A glutamine near the start of the target's chain is the landmark of this site, with binder leucines resting against it and a binder loop reaching over to hydrogen-bond to it. The target is prephenate dehydrogenase from Parashewanella, possibly just one domain of it, and the binder is a 64-residue minibinder.

Target sequence: MSYQKVLEQIHQNLQLAYRKAIDLDSQLDGLKQEGKGKFSQIFNEDMGFVTKSNRFKPYVLELVEEFEELKQMPNLAESDITEIVARLGVVLQTQQAFKQQVK

Starting binder: MPEFSREEKLLAYLALARYGLYSPEVMERLTAEEKRRFFEEVYRRGGNLSREELIEVYERVRRR

Here is the predicted structure of the unmutated complex.
């Protein structure tokens, strides 16, 4: 009973989220120069992150660190997987919502 | 939890989330049987679907 398929897809989604974070953080910087800095308020929700930032990249990097720790666990629990998947989903959804707002 | 394994549900969620396609409305449009077929097909492919393949699977299960 392996979660190997799920772990591979988490990895793929993290790579995508990281690439999106670089692009979207650049757009956030541009909006702040135009006086539109309120978009970063979406990062203030309690989503189970230690990170508190006005950028996407730090949130993605927190998940990457957790994913690396999760892969090293000798007794990987289903709850550890569902927890990281939920927060990864929040990041991806936030990225999509921001992208739609700035179109 | 539905009768599906949690692994199948996780893979389907990750596949949809990857392309920004997940929403409660998307899943609400499927009957329980259609969801089962969708989850099974995504699982069979290991969650390795392009955006176009994912949309095709979704529409295919709705037509049966």
């Amino acid at each position: 009973m392996s979660y190997q398929k799920v772990l591979e897809q988490i990895h793929q989604n993290l790579q995508l989220a990281y690439r999106k974070a670089i692009d979207l953080d650049s757009q956030l910087d541009g909006l702040k120069q135009e006086g539109k800095g309120k978009f970063s308020q979406i990062f203030n929700e309690d989503m189970g992150f230690v990170t508190k930032s006005n950028r996407f990249k730090p949130y993605v990097l927190e998940l990457v660190e957790e994913f690396e720790e999760l892969k090293q666990m000798p007794n990987l629990a289903e709850s550890d997987i569902t927890e990281i998947v939920a927060r990864l989903g929040v990041v991806l959804q936030t990225q999509q919502a921001f992208k739609q707002q700035v179109k | 939890m539905p009768e599906f394994s949690r692994e199948e549900k996780l893979l389907a969620y990750l596949a949809l989330a990857r392309y920004g396609l997940y929403s409660p409305e998307v899943m609400e449009r499927l009957t329980a049987e259609e969801k089962r077929r969708f989850f099974e097909e995504v699982y069979r492919r290991g969650g390795n679907l392009s955006r176009e393949e994912l949309i095709e699977v979704y529409e295919r299960v709705r037509r049966r």

All structures and outcomes here are computed, so each verdict rests on a predicted interface and not on an assay.

In the starting model, the binder's first helix does most of the touching. Its L10, L11, Y13 and L14 cover a patch that includes target Y3, V6, Q9, V85 and G89, while its R6 pairs with target E78. Binder Y43, in the third helix, leans on target K5, and binder loop residues G46 and N48 hydrogen-bond to target Q9.

Each candidate is made from the best design so far, called the working design, and compared with it. Residues belong to the binder unless marked as the target's.

True or false: with R6I/L11F/L14G, the binder is predicted to bind less well than the working design.

Result: True, and by a wide margin. These first-helix mutations remove the salt bridge from R6 to target E78, enlarge L11 where it meets target K5, V6 and Q9, and strip away the L14 side chain that lies against target Q9, I10 and V85. No reliable binding arrangement emerges, and the blame cannot be divided among the three.

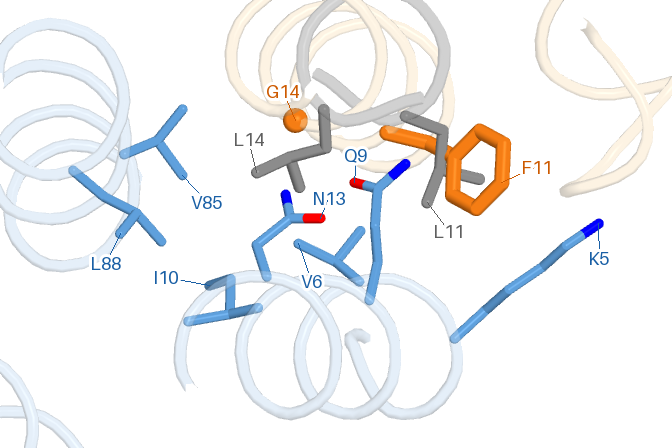
L14G and L11F are shown with old side chains in gray, new ones in orange, and target residues including K5, V6, Q9 and V85 in blue. Throughout, dashed lines are the polar contacts of just the one model drawn; the description keeps to bonds found in a majority of the models.

Should E7K/A17Y/N48Q go into the affinity-maturation round?

Result: No; it seems to undermine predicted binding. In the first helix, K7 keeps target Y3 but trades target V6 for target M1, and Y17 reaches target G89. In the loop, Q48 loses the hydrogen bond that asparagine makes to target Q9. Y13 and Y43 also lose their packing, so the new contacts may come at the expense of more useful ones.

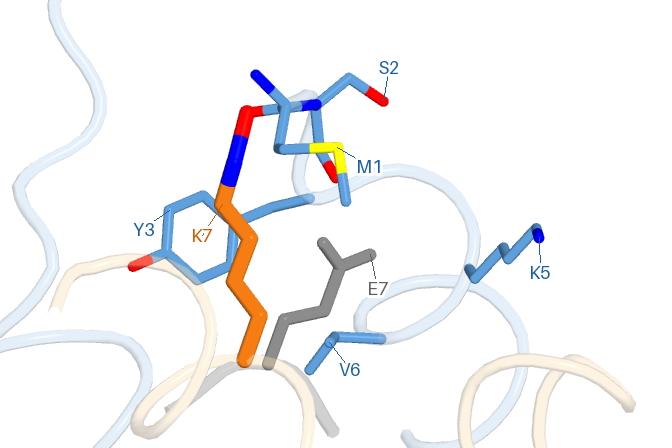
E7K is shown with target M1, S2, Y3, K5 and V6.

Give a verdict on A17M: tighter, looser, or the same predicted binding?

Result: Looser. This first-helix alanine only grazes target L92, whereas methionine lies against target L88, G89 and L92. That looks like a good hydrophobic match, but Y13 loses its contact with target G89, suggesting that the longer side chain crowds its neighbor.

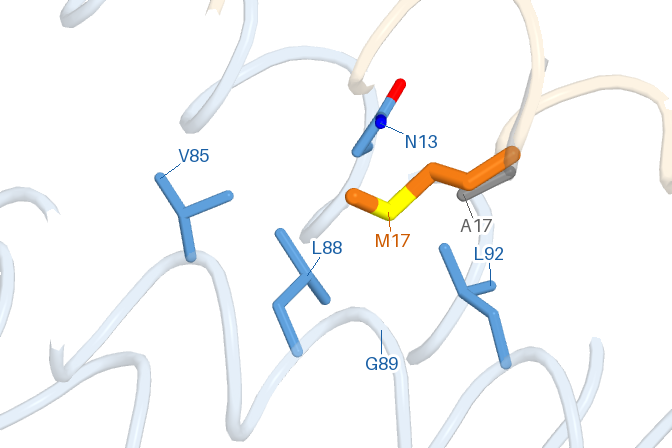
A17M is shown with target V85, L88, G89 and L92.

True or false: R6A/E7L/L11K leaves the binder with weaker predicted binding.

Result: True; it is far weaker, and the binder cannot be placed with confidence. Alanine cannot keep the salt bridge to target E78, leucine replaces the glutamate beside target Y3 and V6, and lysine brings a positive charge to where L11 meets target K5 and V6. Repulsion is plausible there, though any of these first-helix changes could contribute.

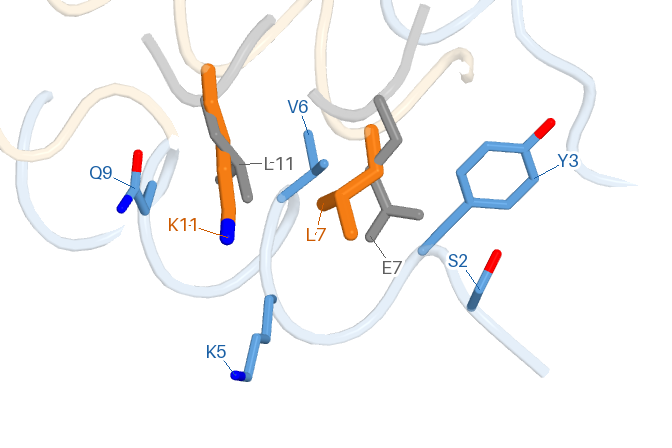
E7L and L11K are shown with target Y3, K5, V6 and Q9.

Does Y43S belong in the affinity-maturation round?

Result: No; modelled binding falls sharply. The third-helix tyrosine rests against target K5, which the small serine hardly reaches. E7 also slips off target V6, and Y13 off target G89, so the ring may help hold the whole binder in position.

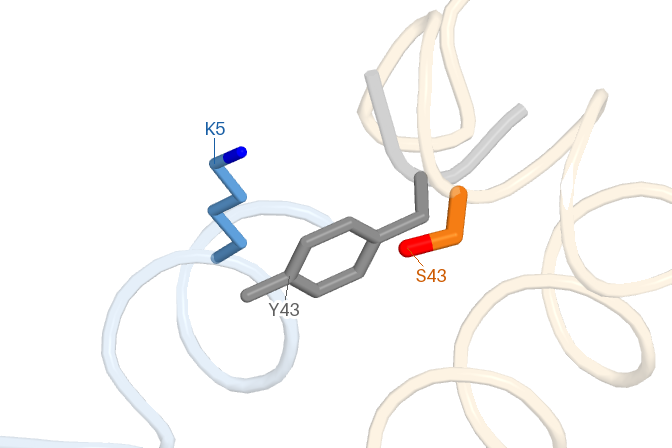
Y43S is shown with target K5.

What is the verdict on R6H: tighter, looser, or the same?

Result: Tighter, by prediction. Near the start of the first helix, arginine contacts target E78 and forms a salt bridge with it. Histidine gives up the bridge but stays against that glutamate, adding packing with target Y3 and a hydrogen bond to target T82. A compact polar ring appears to suit this corner better than a long charged chain. R6H joins the working design.

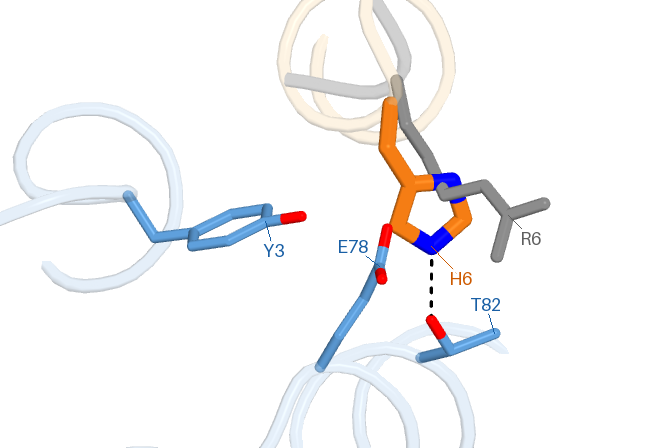
R6H is shown with target Y3, E78 and T82.

True or false: with Y43Q, the binder is no longer expected to bind as well as the working design.

Result: True, and the expected loss is large. In the working design, Y43 both packs against target K5 and makes a backbone hydrogen bond with it. Glutamine holds no lasting contact. L14 picks up target V6, I10 and N13, but E7 leaves target Y3 and V6 and Y13 leaves target V85, as though the binder has shifted.

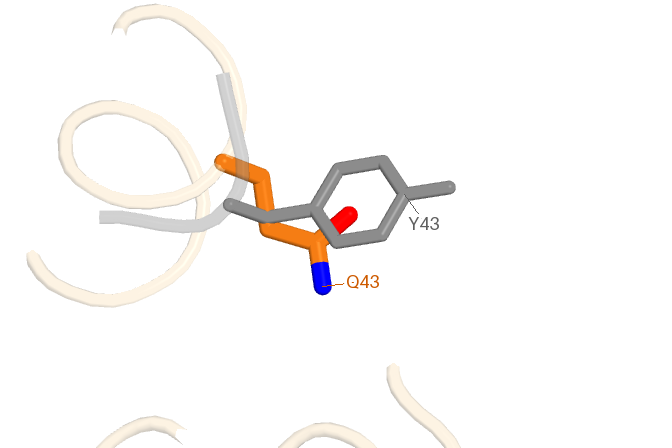
Y43Q is shown with the old binder laid onto the new pose and no target residue near enough to draw.

Should Y43T be taken into affinity maturation?

Result: No; it is predicted to weaken binding. Threonine only brushes target K5. Although L14 and R18 gain contact with target N13, E7 loses target Y3, L14 loses target L88, and Y13 loses its hydrogen bond to the backbone of target A86. Serine, glutamine and threonine all fall short here, which suggests that polarity cannot stand in for the broad tyrosine ring.

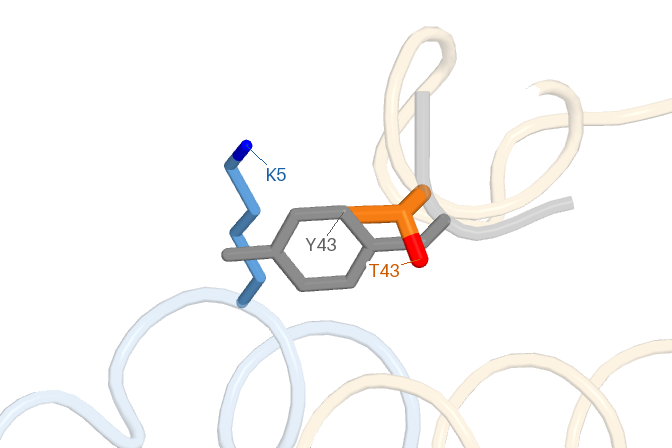
Y43T is shown with target K5.

Give a verdict on Y22P: is modelled binding tighter, looser, or the same?

Result: Much looser. In the loop after the first helix, L21 and Y22 make backbone hydrogen bonds with target Q93, and with proline these disappear. Proline has no backbone NH and restricts the shape of the chain, either of which could spoil the arrangement.

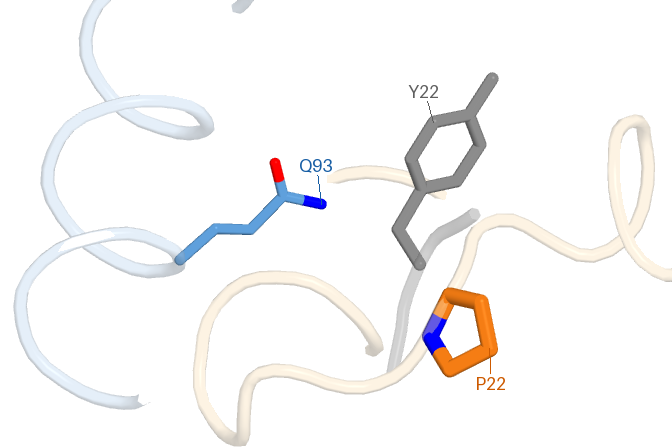
Y22P is shown with target Q93.

True or false: L11N lowers predicted binding relative to the working design.

Result: True, severely. Leucine sits in the middle of the first helix against target K5, V6 and Q9, and with asparagine the model finds no dependable pose. The valine and the carbon stretches of the lysine and glutamine offer a greasy surface, which a short polar amide probably covers poorly.

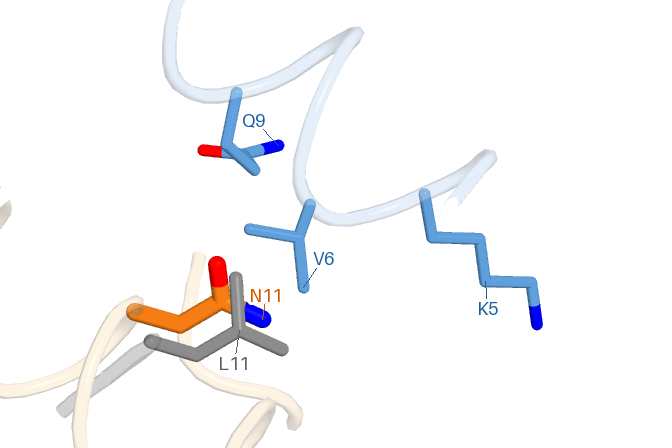
L11N is shown with target K5, V6 and Q9.

Should G20D go into the affinity-maturation round?

Result: No; computed binding drops steeply. The loop glycine only skims target Q93 and Q96, while aspartate settles against the latter. Elsewhere, L14 exchanges target L88 for target I10 and N13, and Y13 loses its hydrogen bond to target A86. Glycine may permit a turn that seats the first helix well.

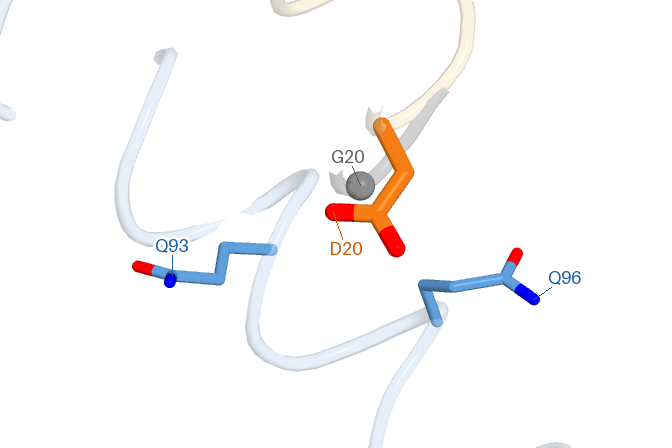
G20D is shown with target Q93 and Q96.

Tighter, looser, or the same: what is predicted for H6R/Y13F/Y19F?

Result: Looser. Among these first-helix mutations, arginine restores the salt bridge to target E78 but forfeits the hydrogen bond to target T82. F13 still lies against target V85 and G89, yet lacks the hydroxyl to bond with the backbone of target A86. Position 19 scarcely meets target Q96 with either ring. The lost hydrogen bonds are a likely cause, although their shares cannot be separated.

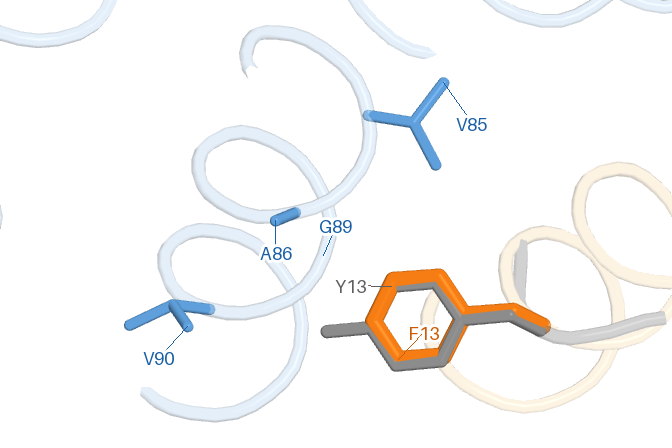
Y13F is shown with target V85, A86, G89 and V90.

True or false: with R44W, the binder is modelled to bind less well than the working design.

Result: True, far less well. This third-helix arginine makes only glancing contact with target K5, and tryptophan finds no stable partner. L14 and R18 gain contact with target N13, while Y13, L14 and A17 lose their respective contacts with target A86, L88 and G89. The harm seems indirect, since the contacts at position 44 do not explain it.

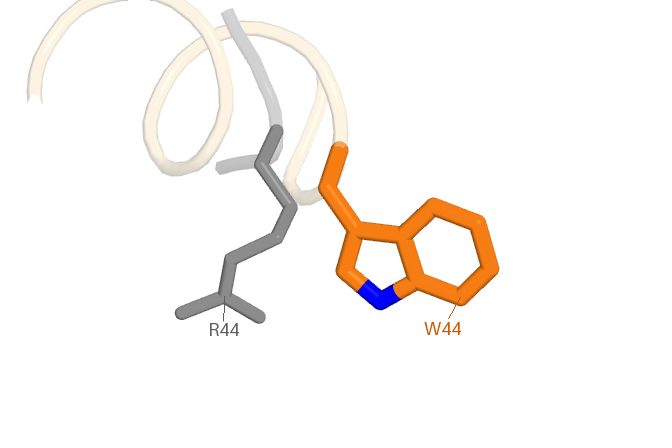
R44W is shown with no target residue close enough to draw.

Is G46P one to include in affinity maturation?

Result: No; it seems to undermine predicted binding badly. The loop glycine makes a backbone hydrogen bond with target Q9, and with proline no trustworthy complex is obtained. Glycine can adopt backbone angles that proline cannot, so the loop probably loses the shape that presents this bond.

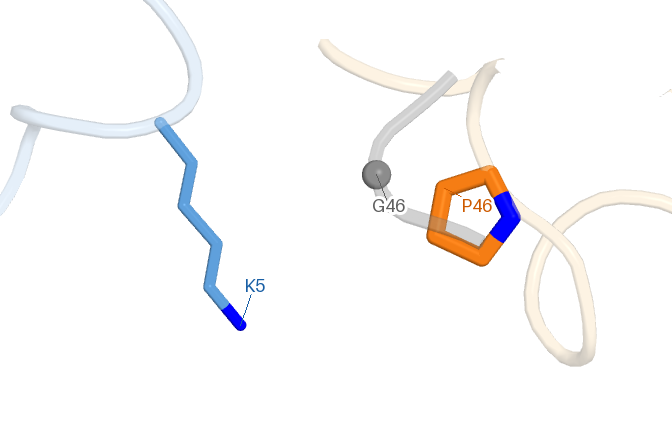
G46P is shown with target K5.

Give a verdict on L11I/R18E/Y22H: tighter, looser, or the same?

Result: Far looser in the prediction, with no settled pose. Isoleucine changes the branching of the side chain facing target K5, V6 and Q9. Glutamate reverses the charge of R18, which lies against target L16 and has a backbone hydrogen bond with target K20. Histidine replaces the loop tyrosine bonded to target Q93. None is tested alone, so the cause stays open.

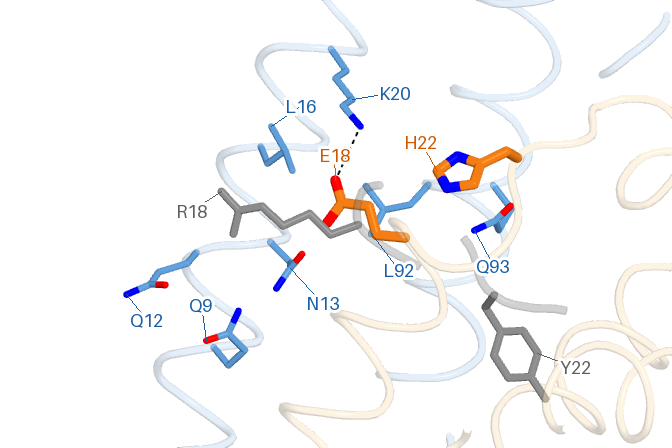
R18E and Y22H are shown with target residues including N13, L16, K20 and Q93.

True or false: Y19R is expected to weaken binding.

Result: True, and greatly. The tyrosine at the end of the first helix hardly touches target Q96, yet arginine leaves the binder without a reliable placement. Target contacts do not account for this, though the ring may support the binder's own fold.

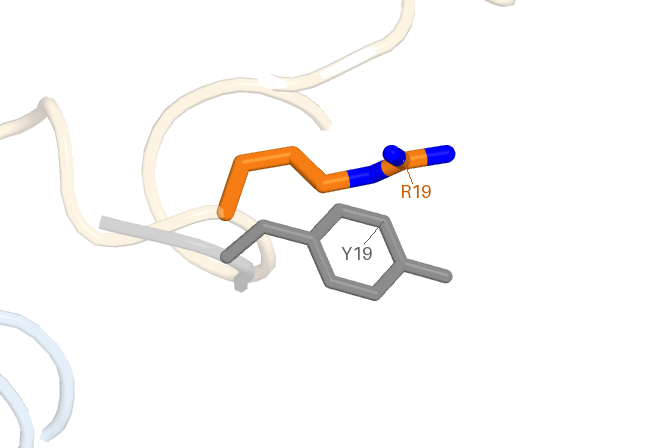
Y19R is shown with no target residue within drawing range.

Should S50T go into the affinity-maturation round?

Result: Optional; predicted binding seems unaffected. Neither serine nor threonine keeps contact with the target from this loop position, so an extra methyl group presumably matters little. The working design retains S50.

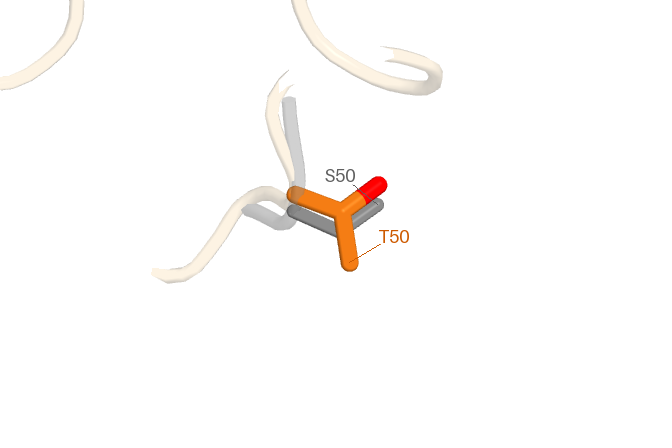
S50T is shown with no target residue near enough to draw.

What is the verdict on E3V/S5T/A32V: tighter, looser, or the same?

Result: Tighter, as modelled, and all three mutations join the working design. Positions 3 and 5 lie in the opening loop and position 32 in the third helix, and none holds a contact with the target before or after. The contacts therefore do not explain the gain, and no single mutation can take the credit.

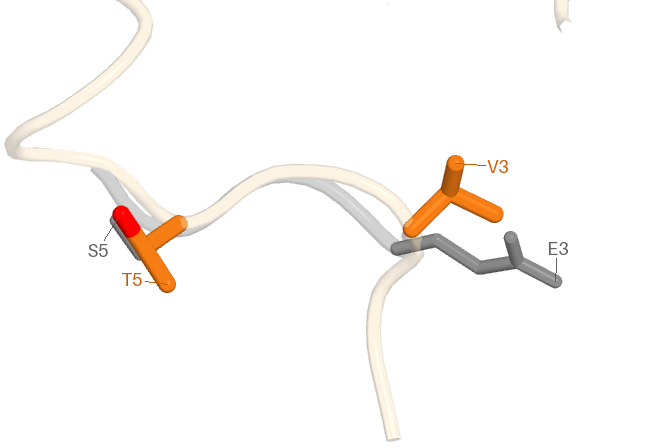
E3V and S5T are shown with no target residue close enough to draw.

The best design overall carries E3V/S5T/R6H/A32V. It is predicted to bind better than the starting binder, and its interface is modelled with confidence.

Final binder: MPVFTHEEKLLAYLALARYGLYSPEVMERLTVEEKRRFFEEVYRRGGNLSREELIEVYERVRRR

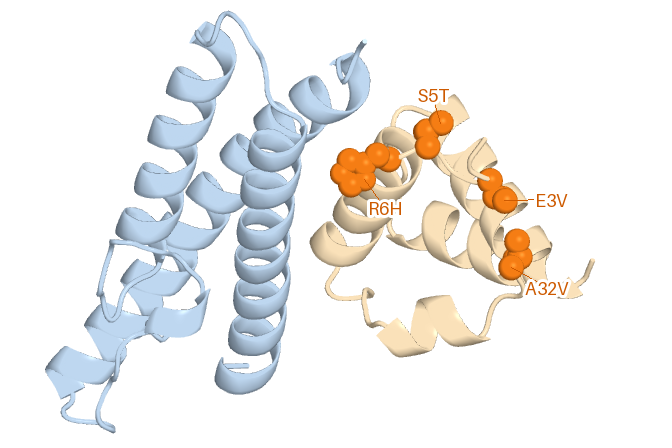
The whole final complex is shown with the target in pale blue, the binder in pale orange, and the side chains changed by E3V/S5T/R6H/A32V as orange spheres.

For this target, the predictions favor a helix with a nonpolar center, where L10, L11 and L14 together cover target V6, Q9, V85 and L88. Around that center they favor rings that can both pack and hydrogen-bond. Histidine does better than arginine at position 6, beside target Y3, E78 and T82, and Y13 lies over target V85 and G89 while bonding to the backbone of target A86, although its hydroxyl is never tested alone. E7 against target Y3 and V6, a small alanine at position 17, and R18 near target L16 and K20 complete this face.

Beyond the first helix, the models prefer tyrosine at position 43 against target K5, along with loops that keep their hydrogen bonds, from L21 and Y22 to target Q93 and from G46 and N48 to target Q9. They argue against a polar side chain at position 11, extra bulk at 17, smaller polar replacements at 43, aspartate at 20, and proline at 22 or 46. Even Y19 and R44, which hardly meet the target, are best spared drastic swaps. Added contacts tend not to improve predicted binding when they come with the loss of those made by E7 and Y13.